Client: The site on this Agaricomycetes protein, a ribonucleases P/MRP subunit Pop8-like domain-containing protein, mixes an exposed strand edge, greasy patches and charged side chains. How does one small binder satisfy all of them?

The target is: MEPANHYIRFSVSPPNTDALTLRKALQDALSQTFGLVAANTYIDILWVAEDGTEVVLRVARSNAQRVLSAVAASAAYPRLSLVKSSAFLPSLLSVEPLS

The 94-residue starting minibinder is: MKEYKNLTLKELEEEIKKLAEKHGPKLYEFFKEAISDILYLVRKTKTKIVSQLPYKTESGIFLQFDITVREKKGEYIFSVRIIEAESIEEAQNQ

The predicted pose of the binder on its target:
């Protein structure tokens, strides 16, 4: 069976440890790219790095491409850059270990 | 808003079961799946994990779970803040 979730690891610049600030950056990116209602896309923030340089998200598989596209097109602050996405959470660790 | 400090996993699951009695059994299933992912990350990173999980109940109430977890002496220790609101924006401004 295929999992219903998709996991996304972003780098964060400048570093930010505040989950609310990171969520607002994601919501702004979504609304700028896909319209105001897209900011209501449900996003689980699973992990915020202690040094503020990375975040791991979990989203419904149906929303993964929307989130990835919005972030890629965004000038929102702080800047989020894709490290890796996968339906399989351990795959996110294969690029660089989480710090 | 309810706030819990230094819960064990068992204590946290019991509190979420109570909340699921009020808001429906899908809440408990959602929470179990999210916690499984969070605990995997705690084990692999060996760091404190900070998570934020929004949830919309069947009745339309929004919940936000602000979770901090770390491993201490072979056990997982949770601090959880649970925010109820009429919208996700309202919950995030609490």
């Amino acid at each position: 069976m295929e999992p219903a979730n998709h996991y996304i690891r972003f780098s964060v610049s400048p570093p930010n440890t505040d989950a609310l600030t990171l969520r607002k950056a994601l919501q702004d990116a979504l609304s700028q790219t896909f319209g105001l209602v897209a900011a209501n896309t449900y996003i689980d923030i699973l992990w915020v790095a202690e040094d503020g340089t990375e975040v791991v998200l979990r989203v419904a598989r149906s929303n993964a491409q929307r989130v990835l596209s919005a972030v890629a097109a965004s000038a929102a602050y702080p800047r989020l850059s894709l490290v890796k996405s996968s339906a399989f959470l351990p795959s996110l660790l294969s690029v660089e270990p989480l710090s | 808003m309810k706030e819990y400090k230094n819960l064990t996993l068992k204590e946290l699951e019991e509190e979420i079961k109570k909340l699921a009695e009020k808001h429906g059994p899908k809440l408990y299933e959602f929470f179990k799946e999210a916690i499984s992912d969070i605990l995997y990350l705690v084990r692999k990173t060996k760091t404190k994990i900070v998570s934020q999980l929004p949830y919309k109940t069947e009745s339309g109430i929004f919940l936000q779970f602000d979770i901090t977890v770390r491993e201490k002496k072979g056990e997982y220790i949770f601090s959880v803040r649970i925010i109820e609101a009429e919208s996700i924006e309202e919950a995030q401004n609490q």

Consultant: It starts by pairing its second strand with that edge and laying its second helix alongside. Every structure and outcome here is a computer prediction, and none is measured. Each design is compared with the parent, the best so far, which changes only when I say so.

Client: Tell me plainly whether Q52D in the binder helps or harms binding.

Consultant: It is predicted to harm it. Gln52, on the pairing strand, hydrogen-bonds to target Arg23 and packs against it and Ala19. Aspartate makes a salt bridge with Arg23 and keeps the backbone pairing, but loses that packing, while binder Lys56 and Phe62 leave target Tyr42. The charge apparently does not repay those losses.

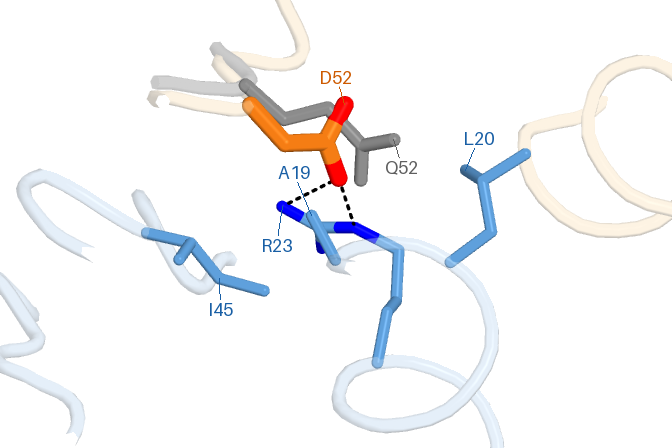
Q52D near target Ala19, Arg23 and Ile45, with the old side chain gray, the new one orange and target residues blue. Only one of the repeated predictions is pictured each time, with dashes for its possible hydrogen bonds; a bond that most other predictions lack is treated as absent in the text.

Client: How would binding shift with L41F?

Consultant: It would likely weaken. Leu41, on the second helix, rests against target Leu46 and Leu89. Phenylalanine also reaches target Val56 and Leu98, so contact is not lacking; perhaps the rigid ring fits less comfortably.

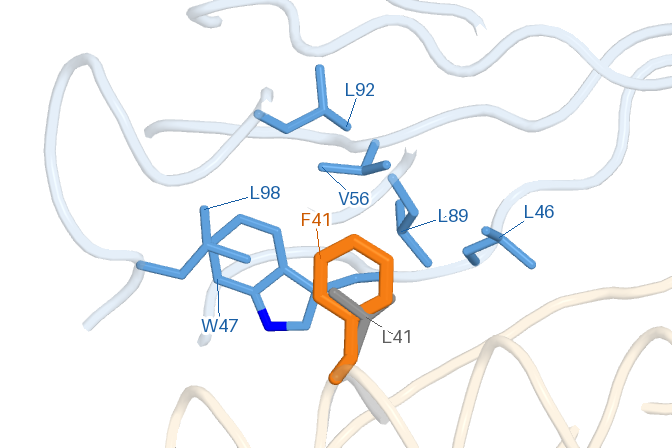
L41F among target Leu46, Val56, Leu89 and Leu98.

Client: Would S51Y mature affinity?

Consultant: No, predicted affinity erodes sharply. Ser51, on the pairing strand, sits against target Leu46 and hydrogen-bonds to its backbone. With tyrosine, no reliable bound arrangement emerges, which suggests there is too little room for a ring.

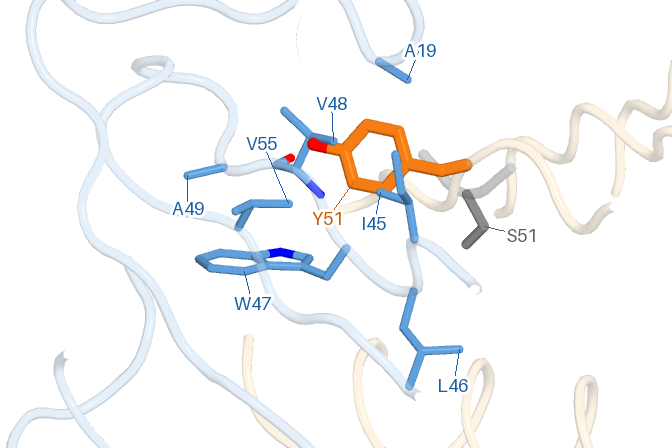
S51Y laid onto the parent's pose, near target Ile45, Leu46 and Trp47.

Client: Predict the effect of D37A with K56Y on complex formation.

Consultant: It is predicted to be disfavoured. Asp37, on the second helix, forms a salt bridge with target Arg58 and a hydrogen bond with Tyr7. Alanine loses both and only grazes the nearby leucines. Binder Tyr56 keeps lysine's contact with target Tyr42 and adds a backbone hydrogen bond. I suspect the missing aspartate, though neither substitution is isolated.

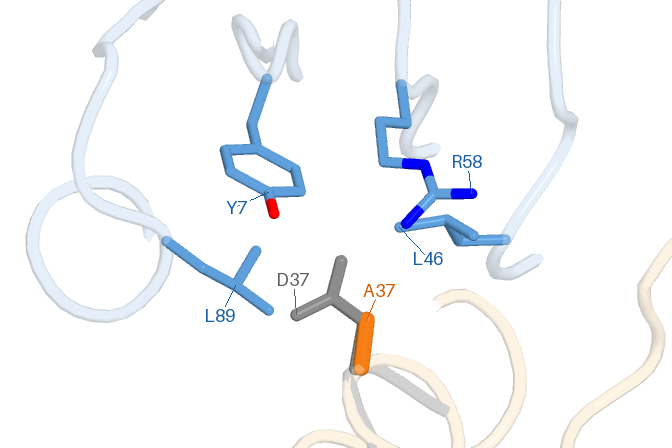
D37A near target Tyr7, Leu46, Arg58 and Leu89.

Client: With L53F and F62L, should the binder improve?

Consultant: No, expect a decline. On the pairing strand, Phe53 adds target Leu46 to leucine's contact with Asp44. On the third strand, Leu62 loses phenylalanine's hold on target Tyr42. Either change could be responsible.

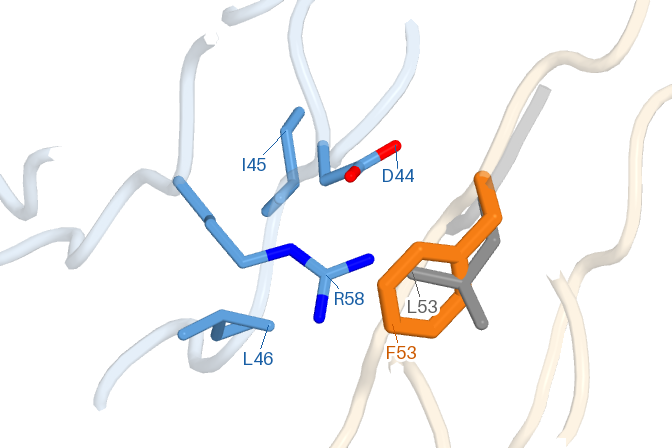
L53F near target Asp44 and Leu46.

Client: Do E89N and Q92L help or harm?

Consultant: Neither, really, in the prediction. Both lie on the third helix. Binder residue 89 only brushes target Asn40 either way, and Leu92 lies against target Leu20 and Arg23 as glutamine does.

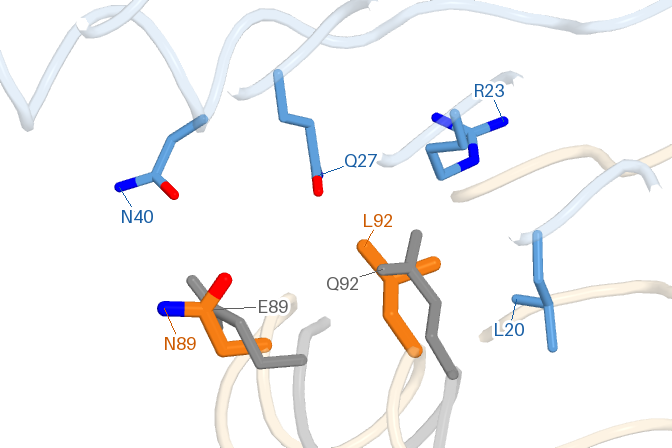
Q92L and E89N near target Leu20, Arg23 and Asn40.

Client: How would binding shift with A34D and P54D?

Consultant: It would likely weaken. Binder Asp34 turns a glancing contact with target Arg58 into a salt bridge, but sits near the like-charged target Asp44. Binder Asp54 gains a salt bridge to target Arg23 and a backbone hydrogen bond to Asp44, yet gives up proline's packing on Arg23, Tyr42 and Ile43. Repulsion and lost packing may outweigh the new bonds.

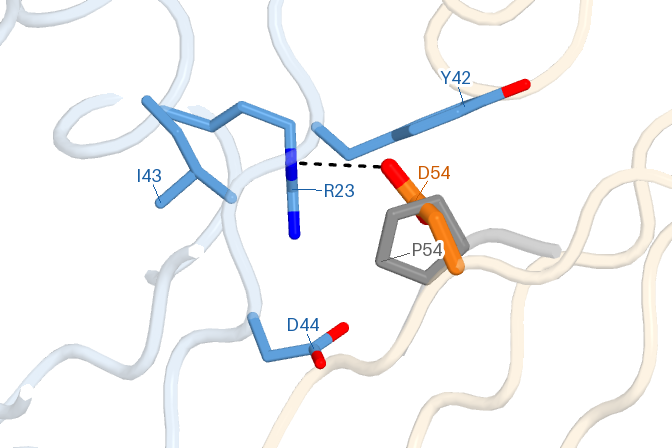
P54D near target Arg23, Tyr42, Ile43 and Asp44.

Client: Would Y40M with K48D count as affinity maturation?

Consultant: No, computed affinity falls. Binder Met40 covers target Leu89, Pro90 and Leu93 as tyrosine does, and loop residue 48 remains on the fringe of target Glu50. Binder Asp37 slips off target Leu46. A broad ring may cover the patch better, or the new acid may repel Glu50, but the contacts do not settle it.

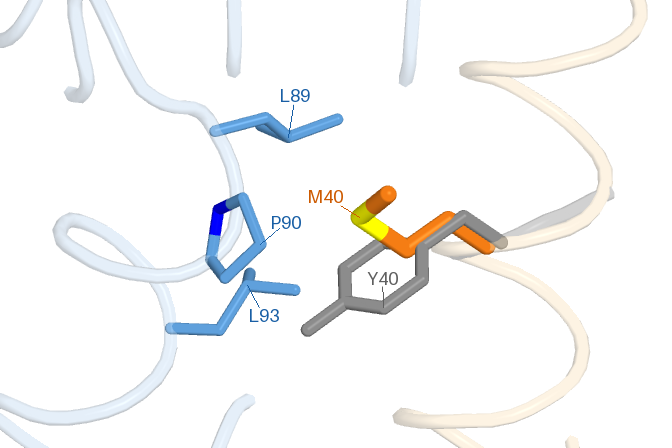
Y40M against target Leu89, Pro90 and Leu93.

Client: What do K44E and Q52W do to complex formation?

Consultant: They are predicted to disfavour it. Binder residue 44 touches target Leu93 with either charge. Trp52 keeps the backbone pairing with target Ile45 but loses the hydrogen bonds to Arg23, and binder Pro54 and Gln92 lose that arginine too. The bulky ring may unsettle this corner.

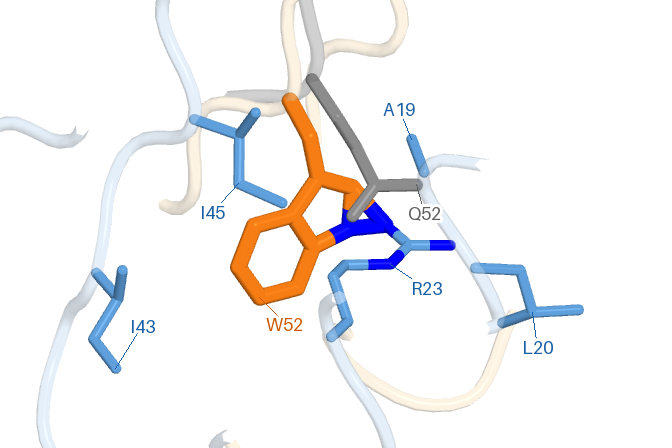
Q52W near target Ala19, Arg23 and Ile45.

Client: Should we expect improvement from D37E with L41F?

Consultant: No, expect a steep decline, with no dependable model of the complex. Both enlarge helix side chains facing target Leu46 and Leu89. L41F alone costs less, so the longer acid probably adds to the trouble, perhaps by fitting poorly between target Tyr7 and Arg58.

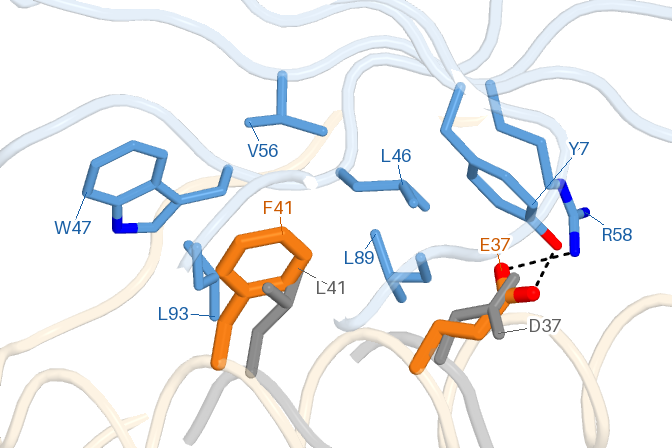
D37E and L41F near target Tyr7, Leu46, Arg58 and Leu89.

Client: Do K44F and S51A help or harm binding?

Consultant: They are predicted to harm it. Binder Phe44 keeps target Leu93 and adds Ser94. Binder Ala51 still touches target Leu46 but has no hydroxyl to bond with its backbone, and binder Pro54 leaves target Arg23. The lost hydroxyl is a plausible cause, though the phenylalanine may contribute.

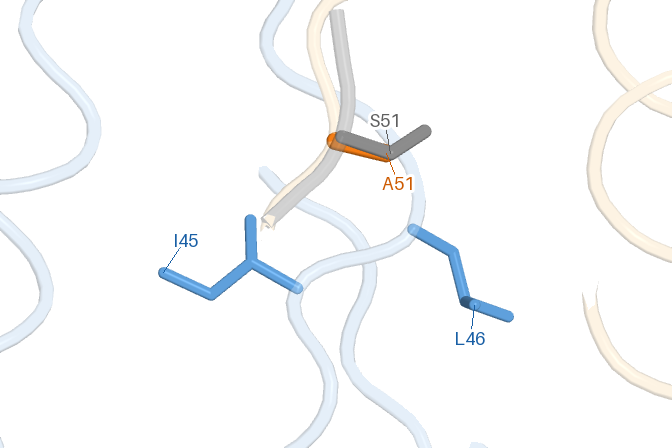
S51A beside target Ile45 and Leu46.

Client: How would binding shift with A34S and Q52N?

Consultant: It would probably strengthen. Ser34 hydrogen-bonds to target Arg58, which alanine hardly reaches, without bringing negative charge near target Asp44. Asn52 gives up glutamine's packing but keeps the hydrogen bonds to target Arg23 and Ile45. Small, neutral polar groups seem to suit both spots, although the credit cannot be divided. This design becomes the parent.

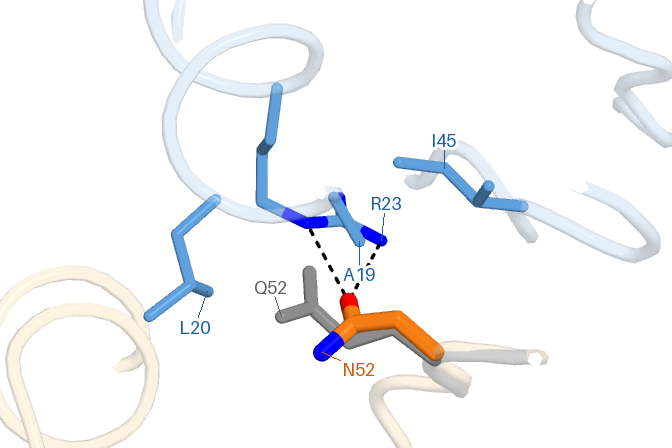
Q52N near target Ala19, Arg23 and Ile45.

Client: Would S51D mature affinity?

Consultant: No, predicted affinity drops steeply, and no trustworthy binding pose remains. Serine's hydroxyl can donate a hydrogen bond to the backbone of target Leu46. A carboxylate cannot, and burying its charge there is probably costly.

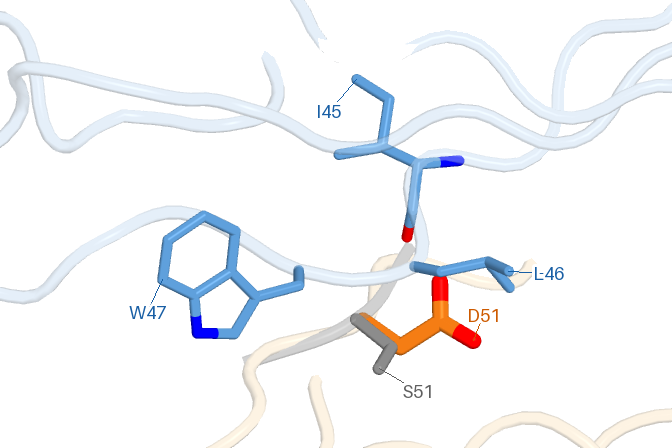
S51D near target Ile45, Leu46 and Trp47.

Client: Predict the effect of I49V on complex formation.

Consultant: It is predicted to be favoured. Both side chains, early in the pairing strand, lie against target Trp47, so the contacts do not explain the gain. Valine keeps the branching that suits strands and may simply fit more neatly. It is carried into the new parent.

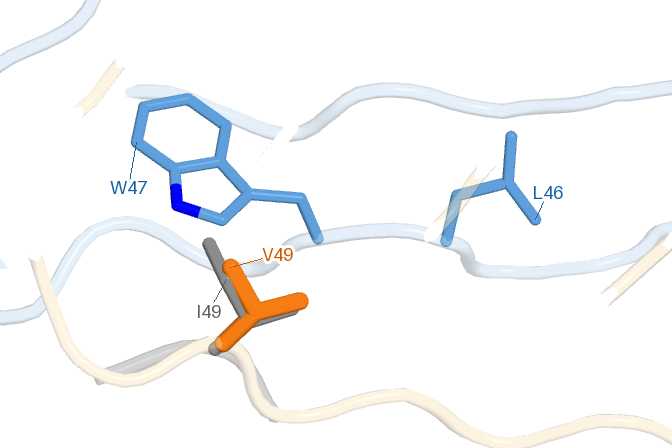
I49V beside target Leu46 and Trp47.

Client: If we introduce I35A and D37N, should the binder improve?

Consultant: No, expect a decline. Binder residue 35 has no lasting target contact either way. Asn37 hydrogen-bonds to target Tyr7 and Arg58 and keeps aspartate's packing, but loses the salt bridge. The charge probably matters, though trimming Ile35 could also loosen the binder's own fold.

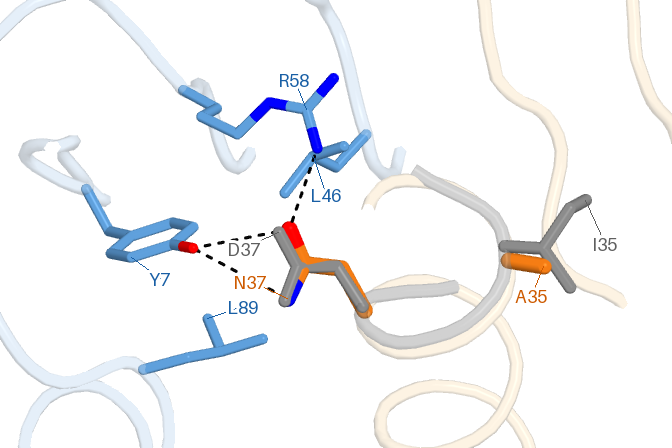
D37N and I35A, with target Tyr7, Leu46, Arg58 and Leu89.

Client: Do P54L and F62V help or harm?

Consultant: They are predicted to help, and both enter the parent. Binder Leu54 loses target Ile43 but stays against Arg23 and Tyr42, and adds a backbone hydrogen bond to Asp44. Unlike proline, it has a backbone NH to offer, and unlike aspartate, it preserves packing, which may explain the gain. Binder residue 62 only skims target Tyr42 before and after, while binder Phe30 now reaches target Asp44. Neither substitution is tested alone.

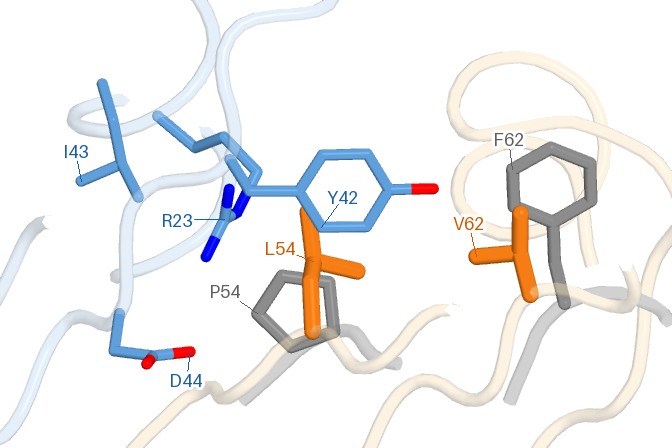
P54L and F62V, with target Arg23, Tyr42, Ile43 and Asp44.

Client: How would binding shift with E33A?

Consultant: It would probably not shift. The second helix loses Glu33's hydrogen bond to target Asn5, and alanine merely grazes target Arg58. That bond appears dispensable, but the parent keeps its glutamate.

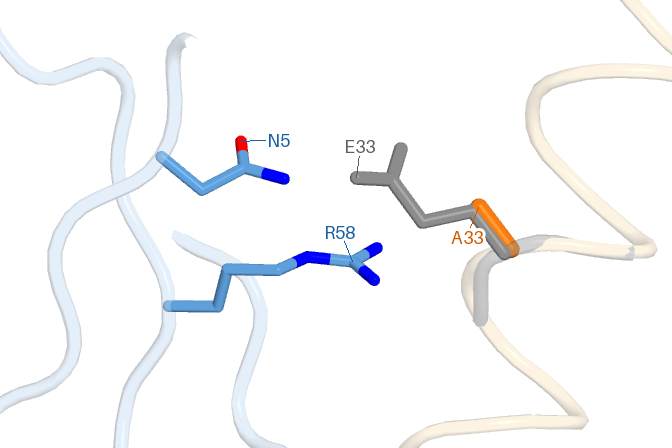
E33A near target Asn5 and Arg58.

Client: Would S51K be an affinity-maturing change?

Consultant: No, modelled affinity erodes severely. Lysine lies against target Leu46 and Trp47, but serine's hydrogen bond disappears, as does the backbone pairing of binder Val50 with target Val48. The long side chain seems to pry the strands apart.

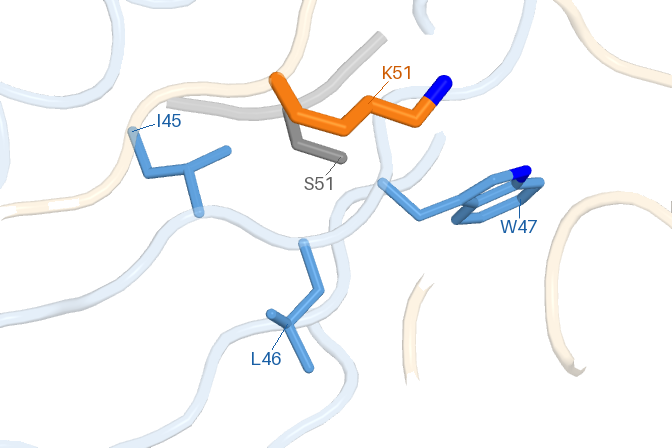
S51K near target Ile45, Leu46 and Trp47.

Client: Which design comes out best, and what does this target want?

Consultant: The best carries A34S, I49V, Q52N, P54L and F62V. It is predicted to bind far better than the start, with a confidently modelled interface.

Its sequence is: MKEYKNLTLKELEEEIKKLAEKHGPKLYEFFKESISDILYLVRKTKTKVVSNLLYKTESGIVLQFDITVREKKGEYIFSVRIIEAESIEEAQNQ

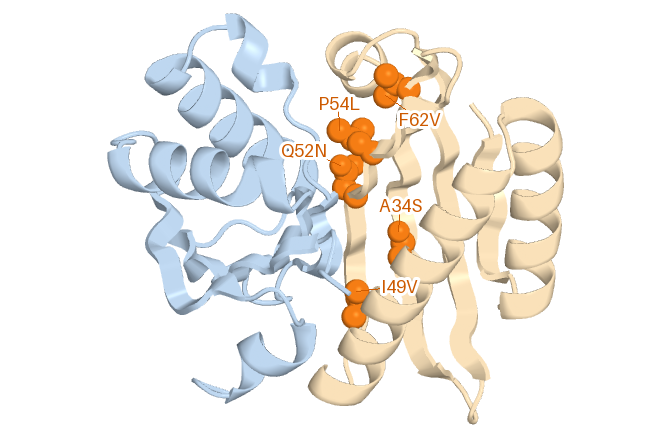
The final complex, with the target pale blue, the binder pale orange and side chains that differ from the start as orange spheres.

Consultant: The predictions favor close strand pairing with target Ile45 to Val48. Along that strand, the binder does best with valine at 49 against target Trp47 and serine at 51 against the backbone of Leu46. The favored combinations put a short, neutral amide at 52 and leucine at 54, both beside target Arg23.

On the binder's second helix, they favor Asp37 between target Tyr7 and Arg58, a small hydroxyl at 34, and Tyr40 and Leu41 over the hydrophobic surface around target Leu89. Binder positions 33, 89 and 92 look more tolerant.

Above all, the predictions argue against bulk or charge at binder position 51. They also discourage replacing Asp37, putting large rings at 41 or 52, and adding acids simply because a target arginine is nearby.